Reshaping a Minibinder Against a DUF2384 Domain-Containing Protein

The target, a DUF2384 domain-containing protein: MSWEDLDDPTPPDVRGTAQQREDLAKLCLRVFGTEEGKKLLQWLQDMYVNVPIAVPGTDSSHAYYAEGCRNVVRDIMARINQARNL

The starting minibinder, 86 residues long: SAERIRAFARSLAEQLREILRLLGKAFSRVFPDEDAEEADELFEIIRQRFIDAALAGLFALFPEDDDDDLDPDEINRDAFRRLERM

The site is mostly helical. The target offers a hydrophobic surface that includes Leu24, Leu27, Val31, Leu40, Trp43, Tyr65 and Val72, along with charged residues such as Asp23, Arg30, Glu36 and Asp75. The binder meets it with two helices.

All structures and binding effects here are computed predictions, and none has been measured. Each mutant carries replacements in the binder and is built from, and compared with, the incumbent, the best design so far.

1. Problem: Glu38, on helix 2, lies close to the like charge of target Asp23. What does E38L do? Solution: The predicted effect is large and positive, and this mutant becomes the incumbent. Leu38 rests against target Asp23, Leu24 and Leu27. The replacement probably does two jobs, removing repulsion between acids and covering a hydrophobic patch.

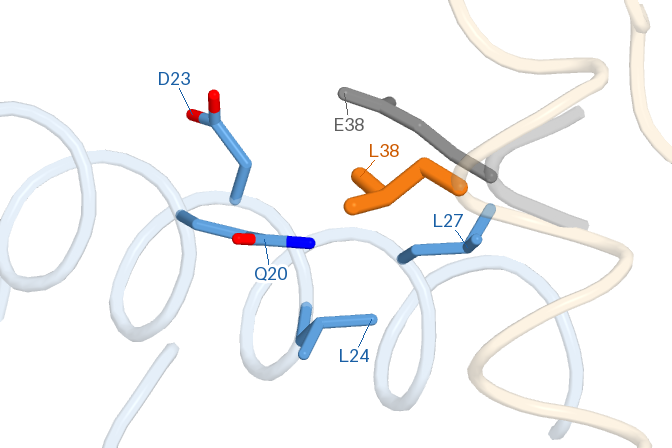
E38L, with the old side chain in gray, the new one in orange, and target Gln20, Asp23, Leu24 and Leu27 in blue. Here and below, any dashes link polar atoms that lie close in one sampled model; the discussion ignores those that don't recur across predictions.

2. Problem: Ala26, on helix 1, touches target Glu36. How does A26H fare? Solution: It is a much poorer predicted binder. Yet His26 hydrogen-bonds to target Thr34 and the backbone of Val31 and Gly37. Meanwhile, binder Ile19 and Leu22 lose target Leu44 and Leu40, respectively, so the larger ring may gain its bonds at the expense of hydrophobic packing.

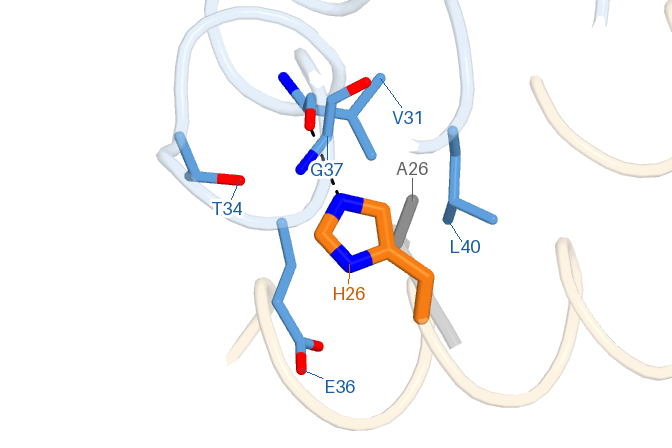
A26H beside target Val31, Thr34, Glu36, Gly37 and Leu40.

3. Problem: Ile19, in the middle of helix 1, lies against target Trp43, Leu44 and Tyr48. What follows from I19P? Solution: It is predicted to be strongly deleterious. No reliable complex emerges, leaving no contacts to interpret. Proline has less reach and lacks the amide hydrogen used in helical bonding, costs that this particular sequence may be unable to absorb.

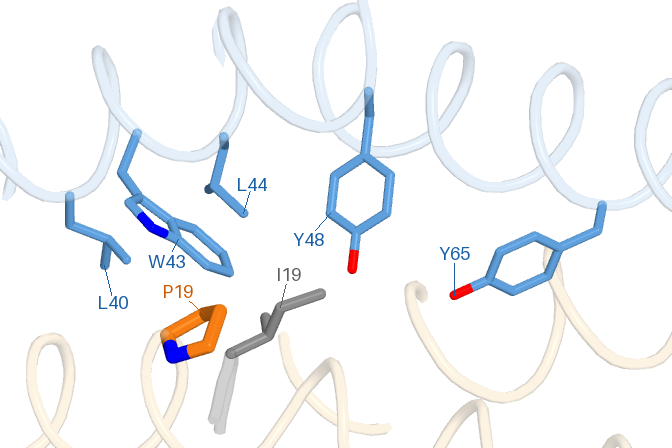
I19P among target Leu40, Trp43, Leu44, Tyr48 and Tyr65.

4. Problem: On helix 1, Phe27 contacts target Val31, while Arg29 touches target Thr34 and forms a salt bridge with Glu36. On helix 2, Ile45 meets target Trp3. What happens with F27I, R29D and I45Q together? Solution: The mutant is far inferior by the score. Ile27 keeps target Val31 and Gln45 hydrogen-bonds to target Arg79, but Asp29 only grazes Glu36. Turning a salt bridge into a pair of acids may hurt, although no replacement is isolated here.

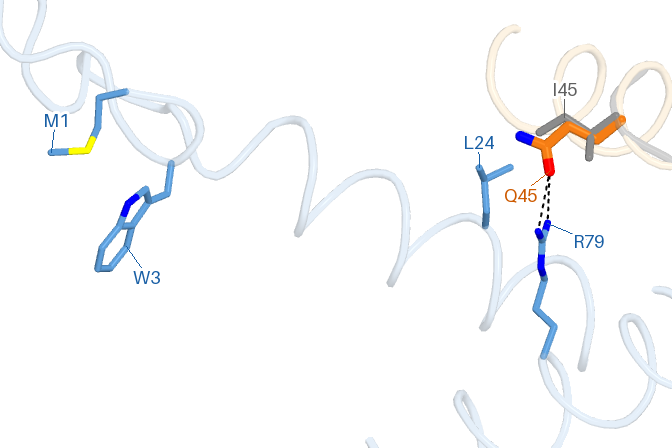
I45Q with target Met1, Trp3, Leu24 and Arg79.

5. Problem: Ala60, late in helix 2, sits against target Ser61 and Tyr64. What is the effect of A60H? Solution: It is predicted to be neutral, and the incumbent stays. His60 retains the tyrosine contact but loses the serine. The position seems to have room for a ring, with no evident gain from it.

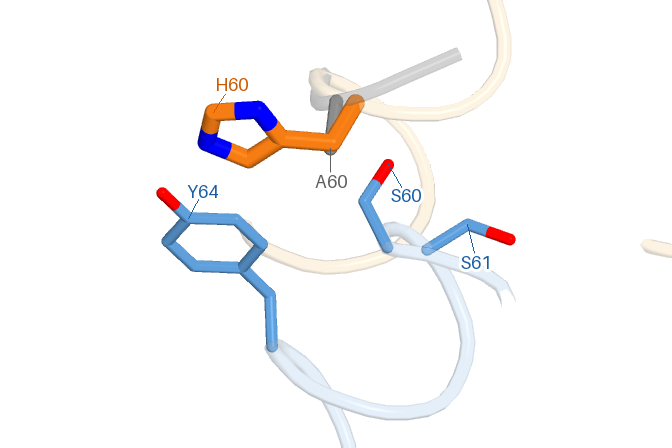
A60H near target Ser60, Ser61 and Tyr64.

6. Problem: Phe27 lays its ring against target Val31. What does F27I do alone? Solution: Predicted binding is essentially unchanged, and Phe27 is kept. Ile27 reaches the same valine, suggesting that an aliphatic side chain can serve here. The loss in mutant 4 therefore probably involves its other replacements, or the combination.

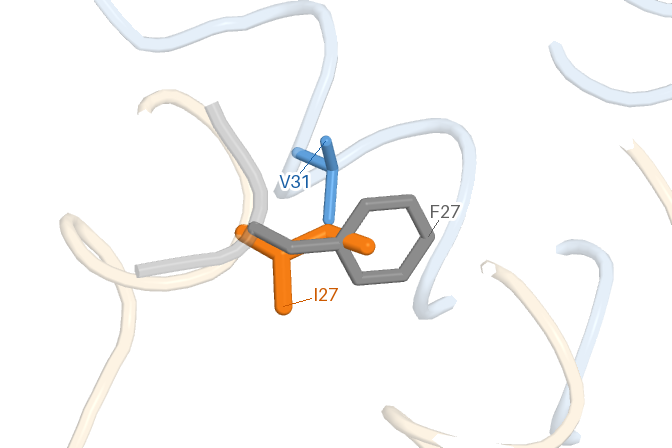
F27I next to target Val31.

7. Problem: Gly57, on helix 2, lightly brushes target Ser61, Tyr64 and Tyr65. How does G57L compare? Solution: It is computed to be highly unfavorable, and the binder cannot be placed with confidence. Glycine has no side chain, and the helix may approach the target too closely here to accommodate leucine.

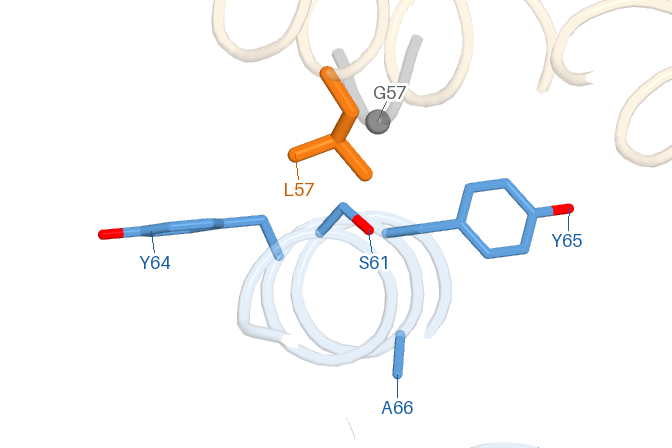
G57L with target Ser61, Tyr64, Tyr65 and Ala66.

8. Problem: Ala26 touches target Glu36, Phe27 meets target Val31, and Ala60 contacts target Ser61 and Tyr64. What comes of A26Q, F27R and A60S? Solution: The predicted effect is strongly negative, with no dependable binding arrangement. Crowding at position 26 and a charge beside the target's valine are plausible causes, but this mutant cannot separate them.

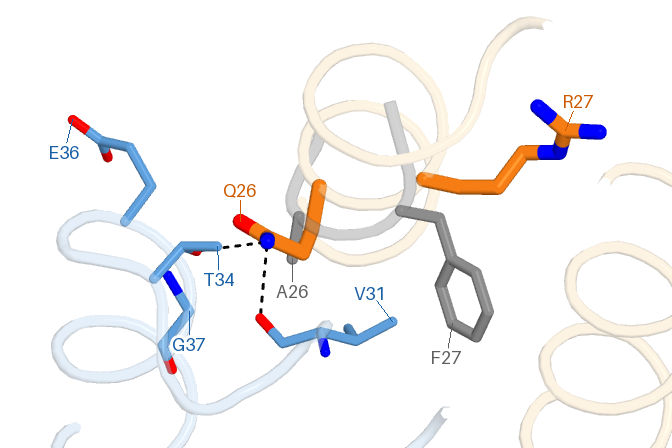
A26Q and F27R beside target Val31, Thr34, Glu36 and Gly37.

9. Problem: Leu23, on helix 1, fits against target Phe32 and Leu40, while Phe27 and Ala60 have the partners just described. What about L23F, F27H and A60M? Solution: This is a far poorer predicted binder, and its position on the target is uncertain. Phenylalanine may be too bulky at 23, or histidine too polar at 27, though no contacts are available to test either idea.

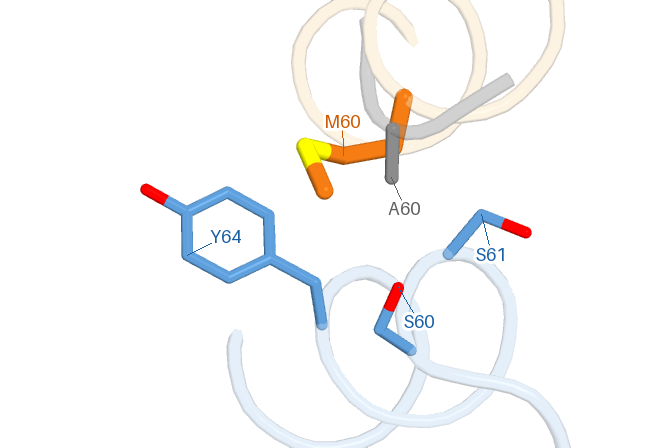
A60M near target Ser60, Ser61 and Tyr64.

10. Problem: Leu12, on helix 1, touches target Tyr65, and loop residue Asp35 has no persistent partner in this incumbent. Phe50, on helix 2, contacts target Leu44, Cys69 and Val72. How do L12F, D35P and F50W fare? Solution: Together they are predicted to be markedly deleterious. Phe12 and Trp50 keep the old partners, and Trp50 adds target Val73, but binder Phe8 loses target Ser61 and Ala54 loses target Tyr65. Larger rings may disturb the fit, or proline may strain the loop.

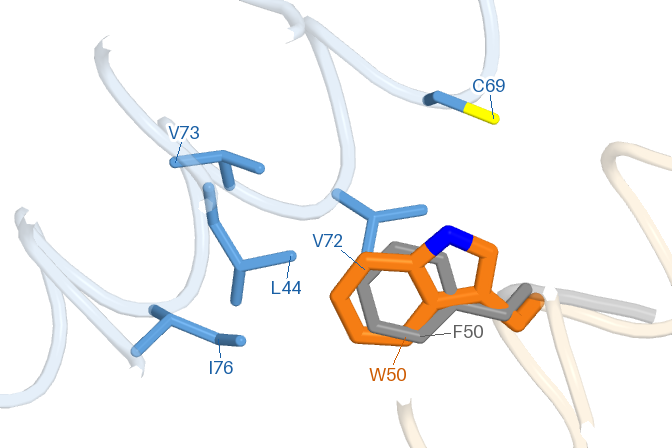
F50W among target Leu44, Cys69, Val72, Val73 and Ile76.

11. Problem: Leu23 contacts target Phe32 and Leu40. On helix 2, Ala54 touches target Tyr65 and Leu61 touches target Ser61. What results from L23I, A54M and L61A? Solution: The mutant is superior by the score, and all three replacements carry forward. Each new side chain only skims the target. Elsewhere, binder Leu16 gains target Tyr65 and Phe31 gains target Leu27 and Val31, while packing around target Glu36 is lost. The binder may settle differently, but no single replacement can take the credit.

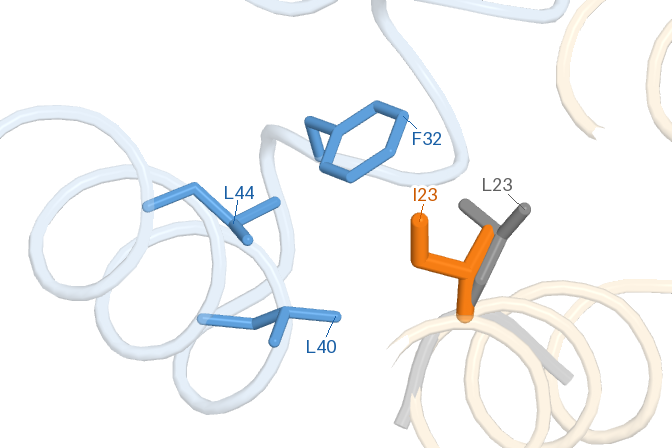
L23I with target Phe32, Leu40 and Leu44.

12. Problem: Along helix 2, Ile45 meets target Trp3, Ala60 meets target Ser61 and Tyr64, and Pro63 has no lasting contact. What do I45Q, A60H and P63A do? Solution: They are computed to be favorable, giving a new incumbent. Gln45 hydrogen-bonds to target Arg79, His60 keeps both partners, and binder Glu64 gains a hydrogen bond to target Ser60. Removing proline may let the helix end adjust, though that is not isolated. Notice that I45Q also appears in mutant 4, so a discarded combination does not rule out each member.

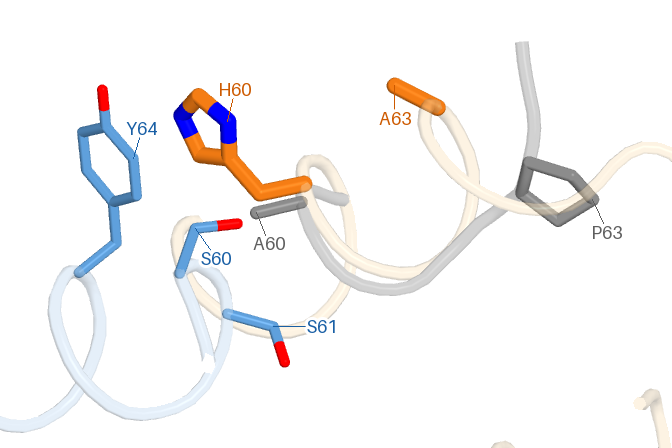
A60H and P63A with target Ser60, Ser61 and Tyr64.

13. Problem: On helix 2, Ile46 contacts target Ile76, Arg49 lies against target Val72 and forms a salt bridge with Asp75, and Ala61 grazes target Ser61. What follows from I46W, R49M and A61S? Solution: The predicted effect is large and negative. The binder docks differently, with Trp46 hydrogen-bonding to target Tyr48 and neither Met49 nor Ser61 holding a contact. Added bulk and the lost salt bridge may both undermine the earlier arrangement.

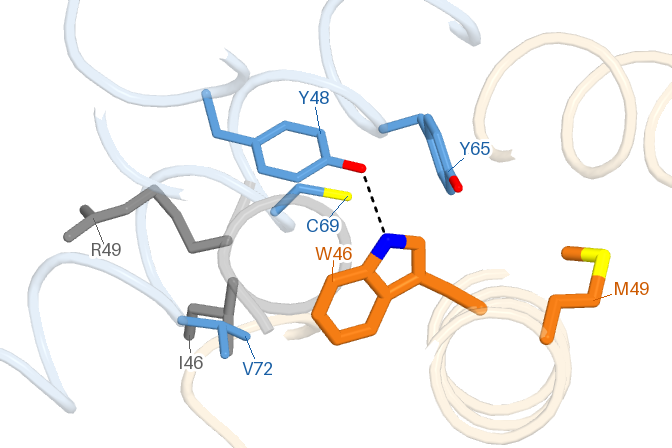
I46W and R49M, with the old binder laid onto the new pose, near target Tyr48, Tyr65, Cys69 and Val72.

14. Problem: Phe8, on helix 1, touches target Ser61 and His62, whereas Glu3 on that helix and Phe59 on helix 2 have no regular partners. How do E3P, F8L and F59R compare? Solution: The mutant is about level by the score and is not adopted. Leu8 keeps target His62, while binder Phe31 loses target Leu27 and Val31. The two drastic replacements probably matter little because they lie outside the interface.

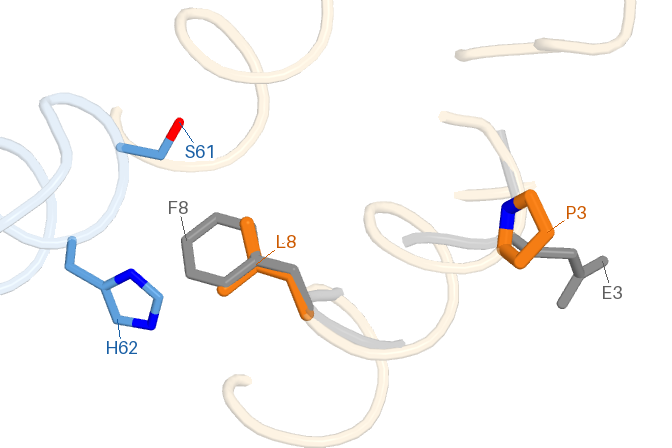
F8L and E3P with target Ser61 and His62.

15. Problem: Phe27 covers target Val31, Leu42 on helix 2 contacts target Leu27 and Cys28, and Gln45 hydrogen-bonds to target Arg79. What happens with F27A, L42I and Q45A? Solution: A much poorer predicted binder results. Ala27 scarcely reaches the valine, Ile42 trades target Cys28 for Leu24, and Ala45 touches target Trp3 without the hydrogen bond. Thinner hydrophobic cover and the missing bond may each contribute.

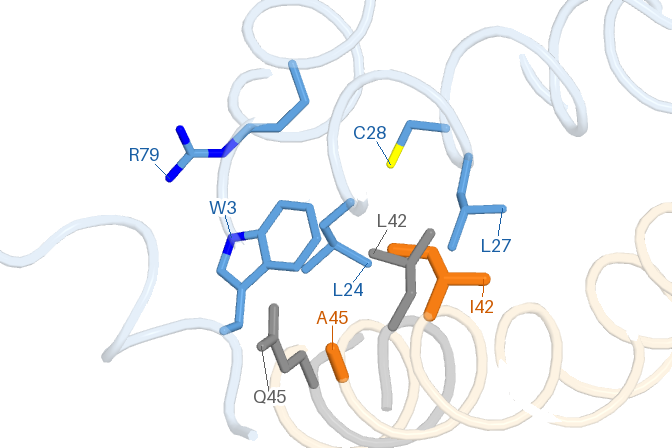
L42I and Q45A among target Trp3, Leu24, Leu27, Cys28 and Arg79.

16. Problem: Leu12 rests on target Tyr65. What is the effect of L12Y? Solution: It is predicted to be neutral, so leucine stays. Tyr12 keeps that contact and adds hydrogen bonds to target Ser61 and His62, including their backbone. Such bonds may merely repay the cost of removing water from polar groups.

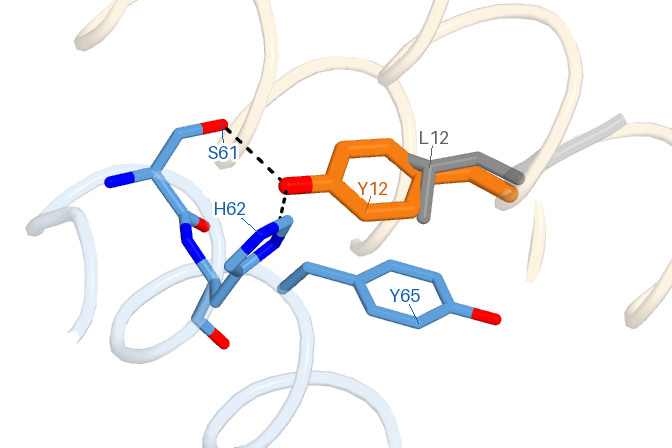
L12Y beside target Ser61, His62 and Tyr65.

17. Problem: Ile19 still contacts target Trp43, Leu44 and Tyr48. What does I19P do in the present incumbent? Solution: The predicted effect is negligible this time, and the mutant is not adopted. Pro19 keeps only Trp43, and binder Gln15 loses its bond to target Tyr48. However, binder Ile23 picks up Leu44 and Phe50 picks up Tyr48. This compensation may explain the contrast with mutant 3, where the surrounding sequence differs.

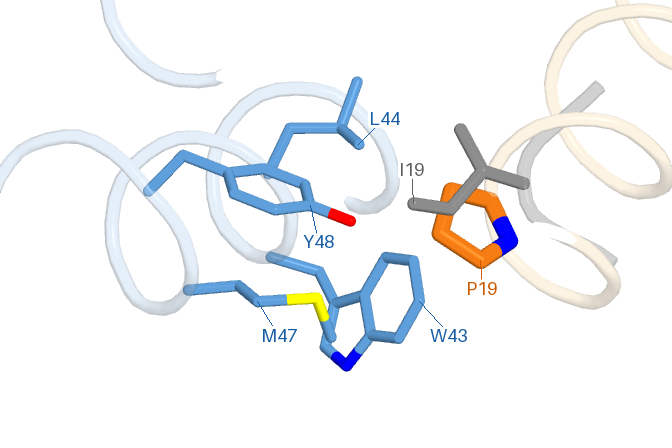
I19P with target Trp43, Leu44, Met47 and Tyr48.

The best design overall is mutant 12: SAERIRAFARSLAEQLREILRLIGKAFSRVFPDEDAELADELFEQIRQRFIDAMLAGLFHAFAEDDDDDLDPDEINRDAFRRLERM

It carries L23I, E38L, I45Q, A54M, A60H, L61A and P63A. It is a far better predicted binder than the starting design, and its interface is modelled with confidence.

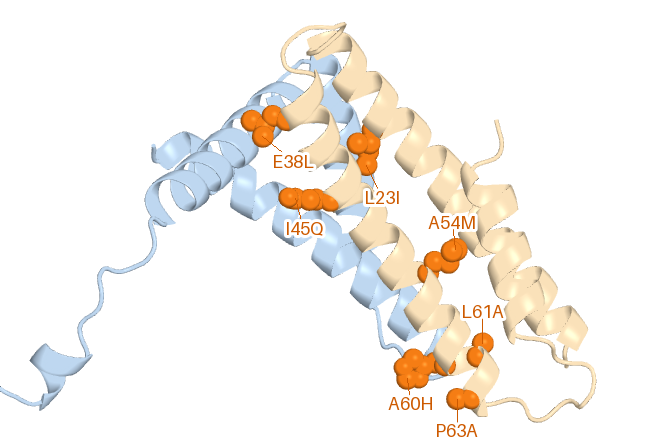
The final complex, with the target in pale blue, the binder in pale orange, and side chains that differ from the start as orange spheres.

What does this target want from a binder? The predictions favor hydrophobic faces on both helices. The clearest preference is leucine over glutamate at binder position 38, facing target Asp23, Leu24 and Leu27. On helix 1, Leu12 and Leu16 cover target Tyr65, Ile19 and Leu22 meet target Trp43, and phenylalanine or isoleucine at 27 covers target Val31. On helix 2, Leu42, Ile46 and Phe50 meet target Leu27, Ile76 and Val72, respectively.

The favored design adds polar pairs to this core: Gln15 with target Tyr48 and Tyr65, Asp35 with target Arg30, Gln45 with target Arg79, and Arg49 with target Asp75.

The predictions also favor keeping binder positions 26 and 57 small. Less certainly, since the evidence comes from combinations, they argue against larger aromatics at 23, 46 and 50, a polar or tiny residue at 27, and an acid at 29. Extra hydrogen bonds alone bring no assured predicted gain, especially when they displace hydrophobic packing.